Biochemist: The target is an ANTAR domain-containing protein from Bacillota: MLTPGAKGAAPDRRVLVALPGEKNRAQWERLLGEEGFREVAFAASGGEARRLLLAGAWDAVVVSAPLPDEFGHQLAMDAAEEGPGVLLAVKSDQWEEVNARVSPYGVLTLGRPFSRGMFSQAVGLLLASQAKAERYRAENEKLRQKLEELRVVSRAKCLLVEYLHLDEESAHKYMERQAMEERKTRRAVAEEILREYG

The starting minibinder is: MSEEEREDVSFIVDMVRRGLEVAAKEYVREGMSPERFRREMMKEFEEQVEYWMGMFPLDSEEAKEEARRQGRQAMYEVIRKFLG

Computed backbone of the complex, before any changes:
Amino acid sequence: MLTPGAKGAAPDRRVLVALPGEKNRAQWERLLGEEGFREVAFAASGGEARRLLLAGAWDAVVVSAPLPDEFGHQLAMDAAEEGPGVLLAVKSDQWEEVNARVSPYGVLTLGRPFSRGMFSQAVGLLLASQAKAERYRAENEKLRQKLEELRVVSRAKCLLVEYLHLDEESAHKYMERQAMEERKTRRAVAEEILREYG
Amino acid sequence: MSEEEREDVSFIVDMVRRGLEVAAKEYVREGMSPERFRREMMKEFEEQVEYWMGMFPLDSEEAKEEARRQGRQAMYEVIRKFLG
Repeated sequence: MLTPGAKGAAPDRRVLVALPGEKNRAQWERLLGEEGFREVAFAASGGEARRLLLAGAWDAVVVSAPLPDEFGHQLAMDAAEEGPGVLLAVKSDQWEEVNARVSPYGVLTLGRPFSRGMFSQAVGLLLASQAKAERYRAENEKLRQKLEELRVVSRAKCLLVEYLHLDEESAHKYMERQAMEERKTRRAVAEEILREYG
Repeated sequence: MSEEEREDVSFIVDMVRRGLEVAAKEYVREGMSPERFRREMMKEFEEQVEYWMGMFPLDSEEAKEEARRQGRQAMYEVIRKFLG
């Protein structure tokens, strides 16, 4: 199952469209299908869109402002924090003001009317931007895990200093030797030390 | 008209036709009389043209008139399809 922001995502992309009314859904489904979205879901309001965002994983969100219960710029900003690429369509005379508010949150805006080419390019940019953001998130998670490992290893060294009367360099080498001899990660050795002395 | 403009017109007409077909199916399901069906289809045609041309504009007046002409033809074809 794909999650928002997953690396190497399957070709079956999912888009949520917040669009007032139900009349033109078939046409939007076809249009977005041509852009490569295999699953297109619709919300008629900001409230419904928020419930669907919580209930599932989406690669993209398209908001056609205004919605009946809110304009849609806040929905777009909230959705952008969740991982999908977000496109907010507004009237051209509203575009400059709305774009200034939402672009810092990573929301792409289009002013109506727009060409098919502009729409297609916007979807492409939105998906490319989402892919880049996900790579950054993966790198940050990797760094977070490395920091936690260092914290665990550092605590284990402190216990070796306290209970085996080693200096820090000797505690480091002790753990390296144990990891090599037992064919374990440094973290695994540190966790054993924590269990024994902590 | 250029080839690009013809493609743009074709796109608009396709979107309008699809909207008209959805509406027609609903009107038949509701048991709408043939007279009312025609009136509602004419209203829906104007709404569909306004929506899609308002979303995806055509560059020239020639293209706009052609899209309306072809769209109206599509409307009559849909009416014939569902009313006989």

Structural biologist: All structures and effects here are computed by structure prediction, not measured.

Biochemist: Only replacements that improve binding are worth keeping. Does Gly19Leu/Tyr51Asn/Pro57Met qualify?

Structural biologist: It doesn't; predicted binding falls sharply. The starting binder's Gly19 grazes target Gln27, its Tyr51 rests on target Asn24 and hydrogen-bonds to Trp28, and its Pro57 lies against target Pro113 and Phe114. The variant has no reliable placement, so blame is hard to assign.

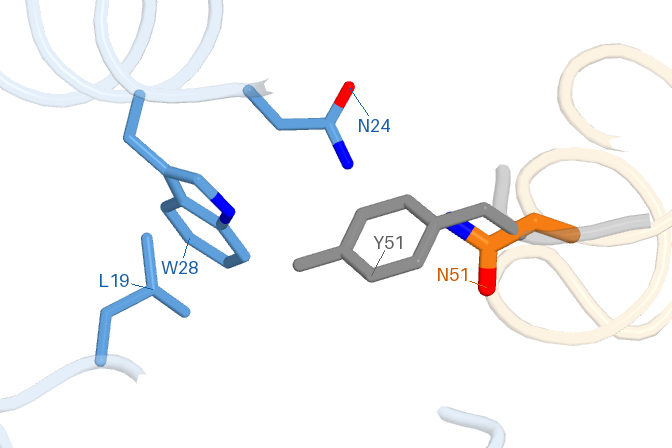
Tyr51Asn overlaid on the earlier pose near target Leu19, Asn24 and Trp28, with the old side chain gray, the new orange and target residues blue. Throughout, dashed lines are the polar contacts of just the one model drawn; only those that persist from model to model count as bonds in the text.

Biochemist: Will the target be bound less tightly after Glu44Trp?

Structural biologist: Yes, less tightly, by prediction. Tryptophan still touches target Lys23 but cannot form glutamate's salt bridge, so the charge probably matters.

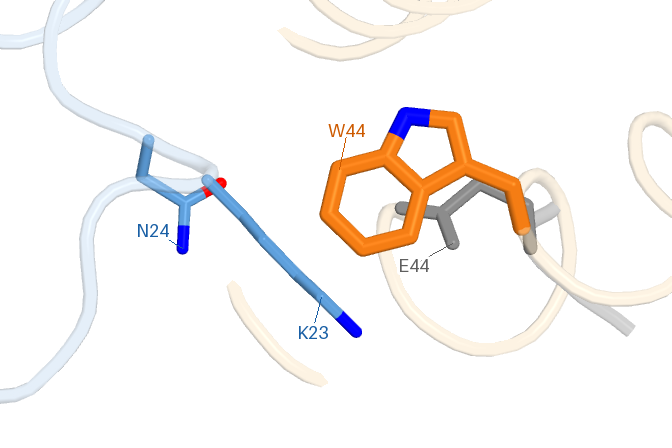
Glu44Trp beside target Lys23 and Asn24.

Biochemist: Does the Asp14Asn/Tyr51Lys/Gly54Ala variant hold on more tightly?

Structural biologist: Seemingly not; its modelled grip loosens greatly. Neutral Asn14 loses the salt bridge to target Arg30, and Ala54 loses glycine's light touch on Pro113. The binder shifts, leaving Lys51 brushing target Val161 and Glu162 instead of Asn24 and Trp28.

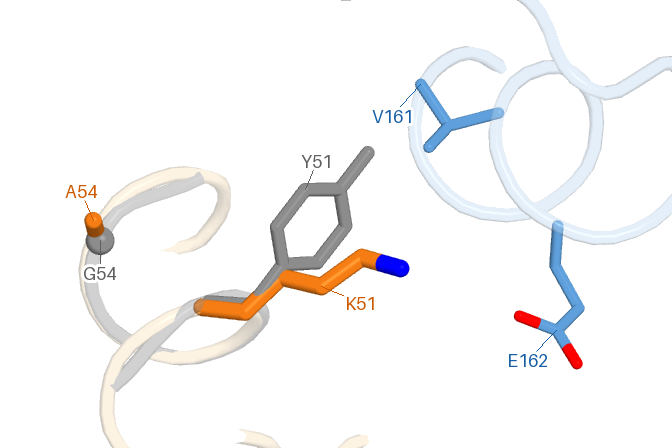
Tyr51Lys and Gly54Ala near target Val161 and Glu162, with the old binder overlaid on the new pose.

Biochemist: Can you tell me whether Met53Phe improves affinity?

Structural biologist: Predicted affinity is steady. Methionine has no lasting target contact and phenylalanine only skims target Pro113, so the position seems peripheral.

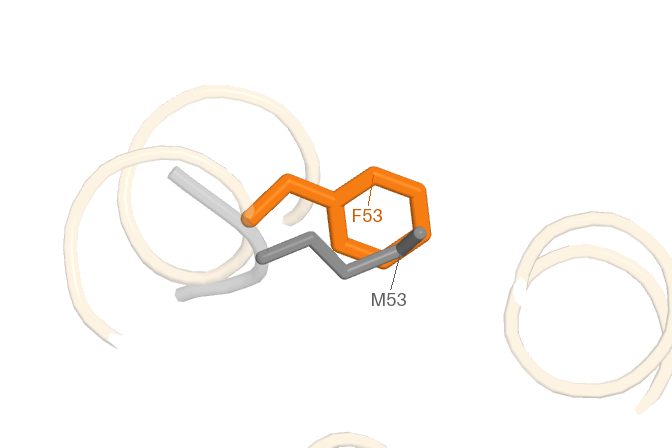
Met53Phe, with no target residue close enough to draw.

Biochemist: Does Phe11Tyr qualify as an improvement?

Structural biologist: It doesn't; computed binding is flat. The ring stays against target Arg116 and trades Leu31 for a hydrogen bond to Glu34, while binder Glu44 loses its packing against Lys23. Gains and losses may cancel.

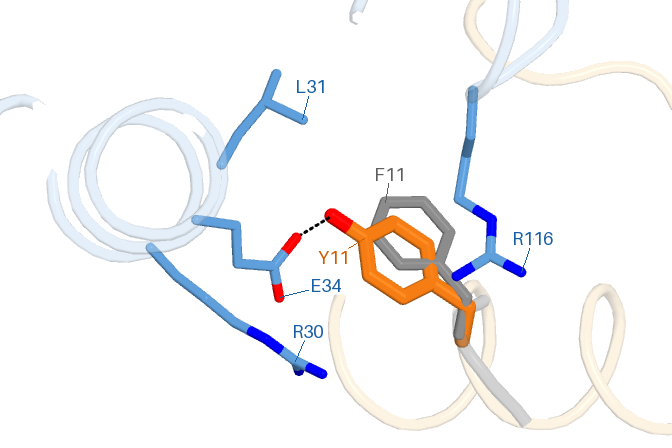
Phe11Tyr among target Arg30, Leu31, Glu34 and Arg116.

Biochemist: Is binding less tight after Gly19Ser?

Structural biologist: Yes, far less in the prediction, with no dependable pose. Glycine sits close by target Gln27, and I infer there is little room for even a small side chain, which could also explain the first round.

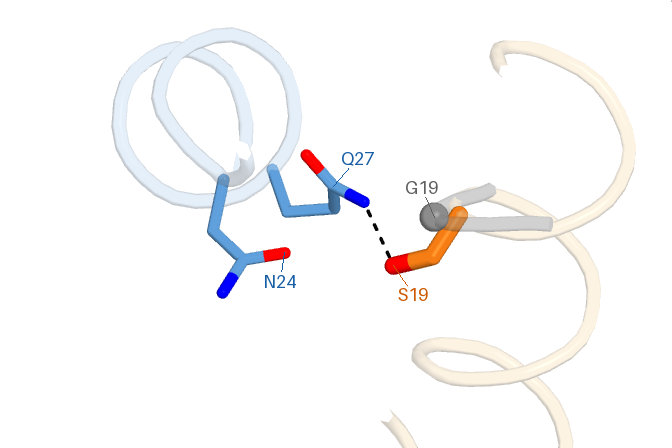
Gly19Ser near target Asn24 and Gln27.

Biochemist: Does Arg18Glu/Tyr51Asn/Gln70Arg hold the target more tightly?

Structural biologist: Seemingly not; the predicted grip is much looser. Glu18 turns a like-charge pairing with target Arg30 into a salt bridge, and position 70 stays off the interface. But Asn51 loses the bond to target Trp28 and hardly reaches Asn24, which plausibly outweighs the new bridge.

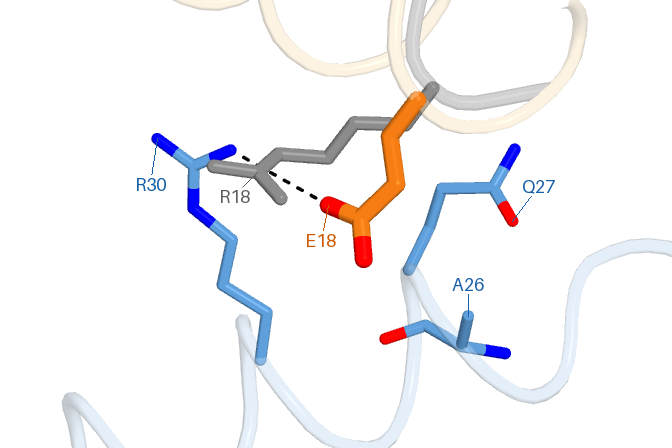
Arg18Glu beside target Ala26, Gln27 and Arg30.

Biochemist: Does Asp14Glu/Val22Ile/Tyr51Arg improve affinity?

Structural biologist: No, expected affinity drops steeply. The binder docks differently: Glu14 misses target Arg30, Ile22 grazes Glu162 instead of Ala26, and Arg51 grazes Val161. Both variants with a positive charge at 51 move, though neither isolates it.

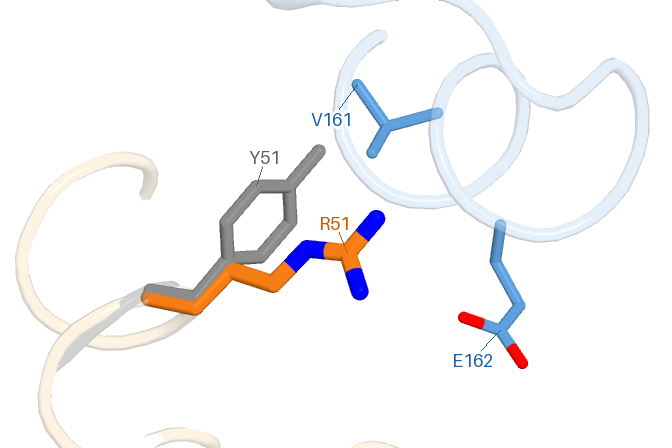
Tyr51Arg near target Val161 and Glu162, with the old binder overlaid on the new pose.

Biochemist: Does Phe11Val make the cut?

Structural biologist: It doesn't; predicted binding goes far down. Valine keeps target Arg116 but loses Leu31, which binder Met15 and Trp52 now touch. Tyrosine also gives up Leu31 without penalty, so the missing aromatic bulk is the likelier cause.

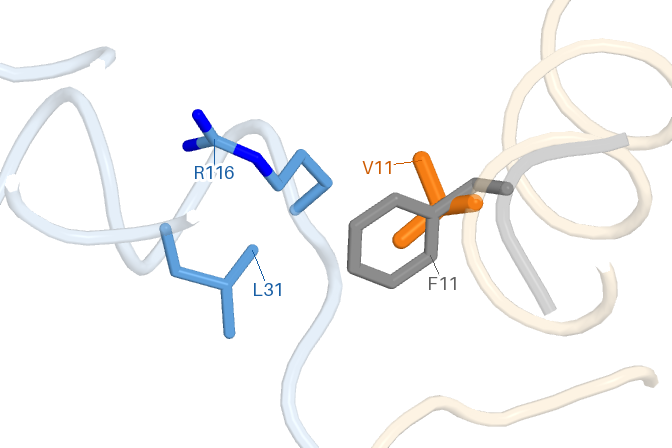
Phe11Val beside target Leu31 and Arg116.

Biochemist: Will Gly19Glu/Gln48Glu/Tyr51Asn loosen binding?

Structural biologist: Yes, greatly, in the model, and no convincing complex emerges. Besides disturbing Gly19 and Tyr51, this removes the Gln48 amide that hydrogen-bonds to target Asn24 and Gln27. Any of these could contribute.

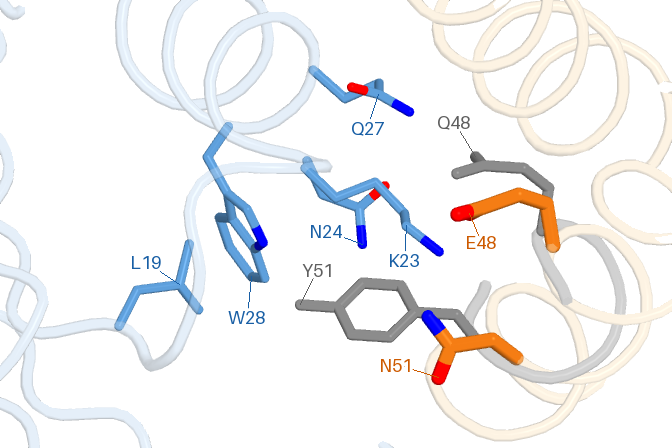
Tyr51Asn and Gln48Glu overlaid on the earlier pose near target Lys23, Asn24, Gln27 and Trp28.

Biochemist: Does the Arg18Met/Tyr51Phe/Gln73Glu variant grip more tightly?

Structural biologist: Seemingly not; its computed grip stays similar. Met18 removes the like charge near target Arg30 and adds contact with Ala26, while position 73 makes no contact. Phe51 loses the bond to target Trp28 but still covers Asn24, suggesting the ring matters more than the hydroxyl.

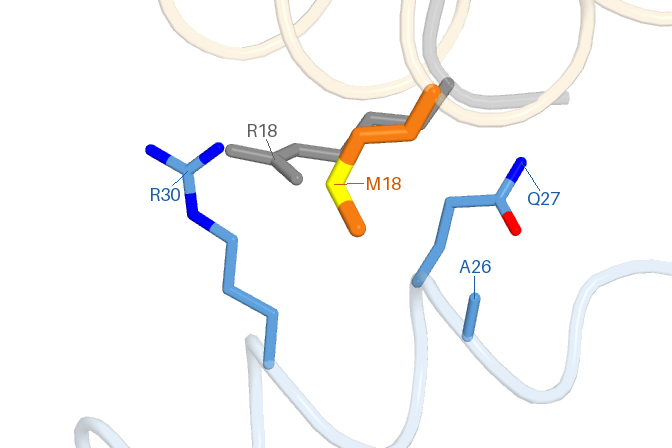
Arg18Met beside target Ala26, Gln27 and Arg30.

Biochemist: Is affinity any higher with Arg17Trp/Arg18Leu/Met53Phe?

Structural biologist: Yes, predicted affinity improves, and this becomes the parent sequence. Leu18 nestles against target Ala26 and Gln27 with no charge to repel Arg30, which binder Met15 now touches. Position 17 stays off the interface and Phe53 alone is neutral, so I suspect leucine, although this round doesn't isolate it.

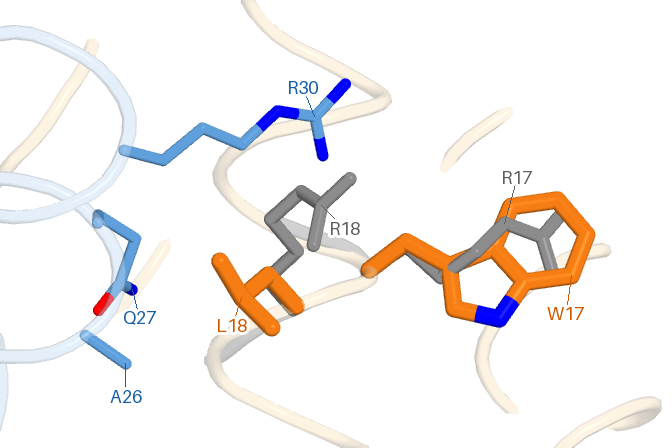
Arg18Leu and Arg17Trp near target Ala26, Gln27 and Arg30.

Biochemist: Does Pro57Lys qualify against that parent sequence?

Structural biologist: It qualifies; predicted binding goes up, so it joins the parent sequence. Lysine keeps the contacts with target Pro113 and Phe114 and adds a backbone hydrogen bond to Phe114, probably using the amide hydrogen that proline lacks. Binder Phe56 also reaches target Phe119, although Asp14 and Met15 let go of Arg30.

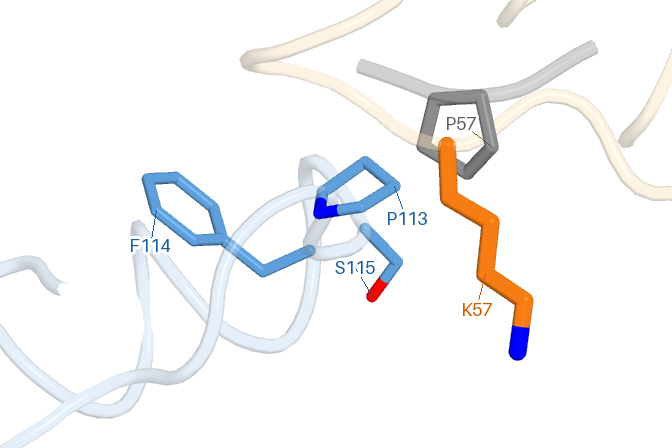
Pro57Lys beside target Pro113, Phe114 and Ser115.

Biochemist: Is the target bound less tightly after Phe11Tyr/Leu18Met/Phe56Trp?

Structural biologist: Yes, less tightly, as modelled. Tyr11 again swaps target Leu31 for Glu34, Met18 adds Arg30, and the larger Trp56 loses Phe119. The first two appear in earlier neutral variants, so tryptophan may fit poorly, but losing Leu18 could also cost something.

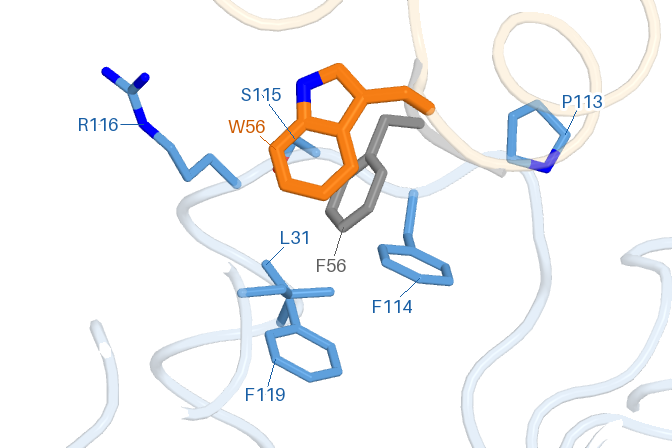
Phe56Trp among target Leu31, Phe114, Arg116 and Phe119.

Biochemist: Does Phe11Asp/Tyr51Ala/Lys57Met hold on more tightly?

Structural biologist: Seemingly not; its predicted grip weakens drastically. Asp11 scarcely meets target Arg116 despite their opposite charges, and Ala51 scarcely meets Asn24. Met57 preserves the backbone bond to target Phe114, so the two lost rings are the likelier cause.

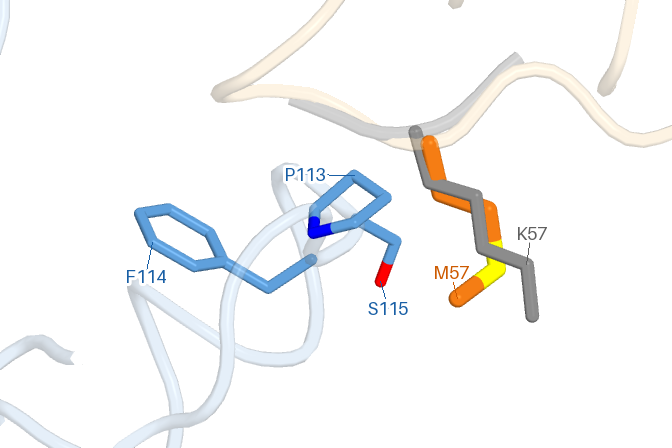
Lys57Met beside target Pro113, Phe114 and Ser115.

Biochemist: What about Trp52Ser: does affinity improve?

Structural biologist: No, computed affinity drops. Tryptophan spans target Asn24, Gln27 and Trp28, whereas serine reaches none of them. Binder Phe56 also loses target Ser115, Arg116 and Phe119, so the large ring may support its neighbours.

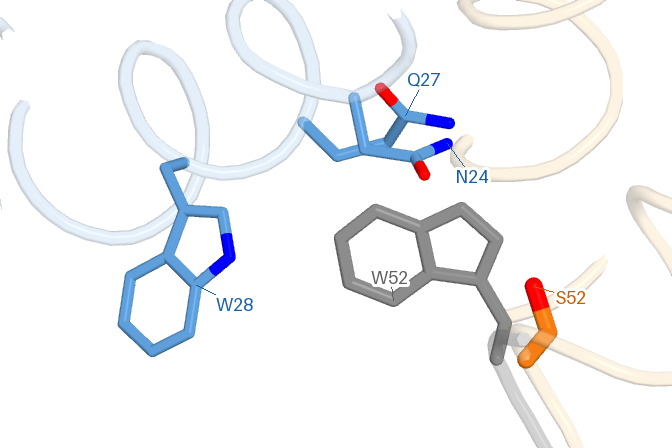
Trp52Ser near target Asn24, Gln27 and Trp28.

Biochemist: Does Gln48Tyr/Tyr51Thr/Phe56Val earn a place?

Structural biologist: It doesn't; predicted binding plunges. Tyr48 exchanges hydrogen bonds to target Asn24 and Gln27 for one to the Lys23 backbone. Thr51 only brushes Asn24, and Val56 only Pro113 and Phe114, so these small side chains probably leave too much uncovered.

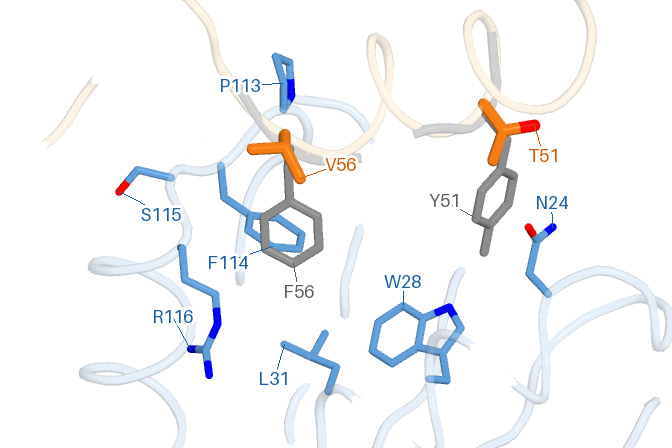
Phe56Val and Tyr51Thr near target Asn24, Trp28, Leu31 and Phe114.

Biochemist: Will binding be less tight after Met15Trp/Glu44Tyr/Gly54Tyr?

Structural biologist: Yes, far less by prediction, and the pose is uncertain. Bulky rings replace Met15 against target Gln27, the Glu44 bridge to Lys23, and Gly54 beside Arg112 and Pro113. Crowding and lost charge are both plausible causes.

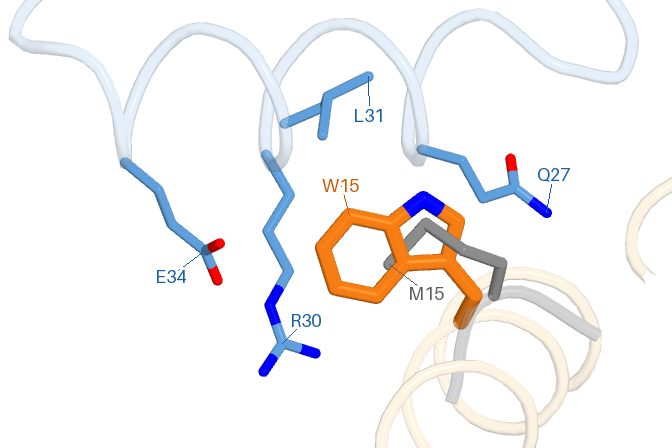
Met15Trp near target Gln27, Arg30, Leu31 and Glu34.

Biochemist: Which design is best overall?

Structural biologist: The one carrying Arg17Trp/Arg18Leu/Met53Phe/Pro57Lys, predicted to bind far better than the start, with a confidently modelled interface: MSEEEREDVSFIVDMVWLGLEVAAKEYVREGMSPERFRREMMKEFEEQVEYWFGMFKLDSEEAKEEARRQGRQAMYEVIRKFLG

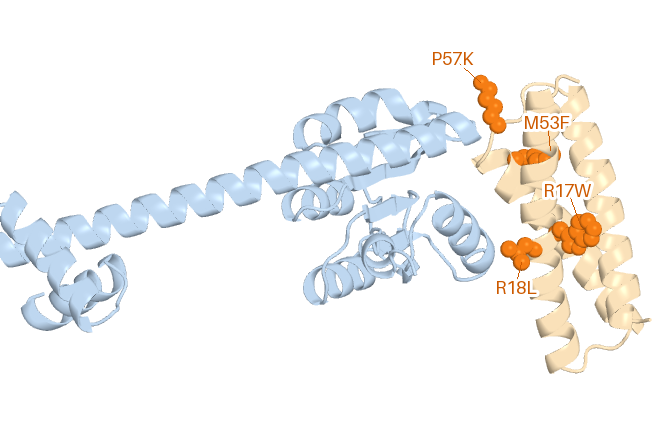
The final complex, with the target pale blue, the binder pale orange and side chains differing from the start as orange spheres.

Biochemist: So what does this target want from a binder?

Structural biologist: The predictions favor aromatic rings: phenylalanine or tyrosine at binder position 11 against target Arg116 and at 51 over Asn24, Trp52 against Asn24, Gln27 and Trp28, and Phe56 among Leu31, Phe114 and Phe119. They also favor an acid at 44 facing target Lys23, probably leucine at 18, and a residue at 57 whose backbone can bond to Phe114, as lysine's does.

Binder Met15 and Gln48 at target Gln27, Glu47 at Lys23 and Met55 at Phe114 complete the modelled interface, though none is varied alone. The predictions argue against adding a side chain at Gly19, keeping proline at 57, or exchanging the interface rings for small or charged residues.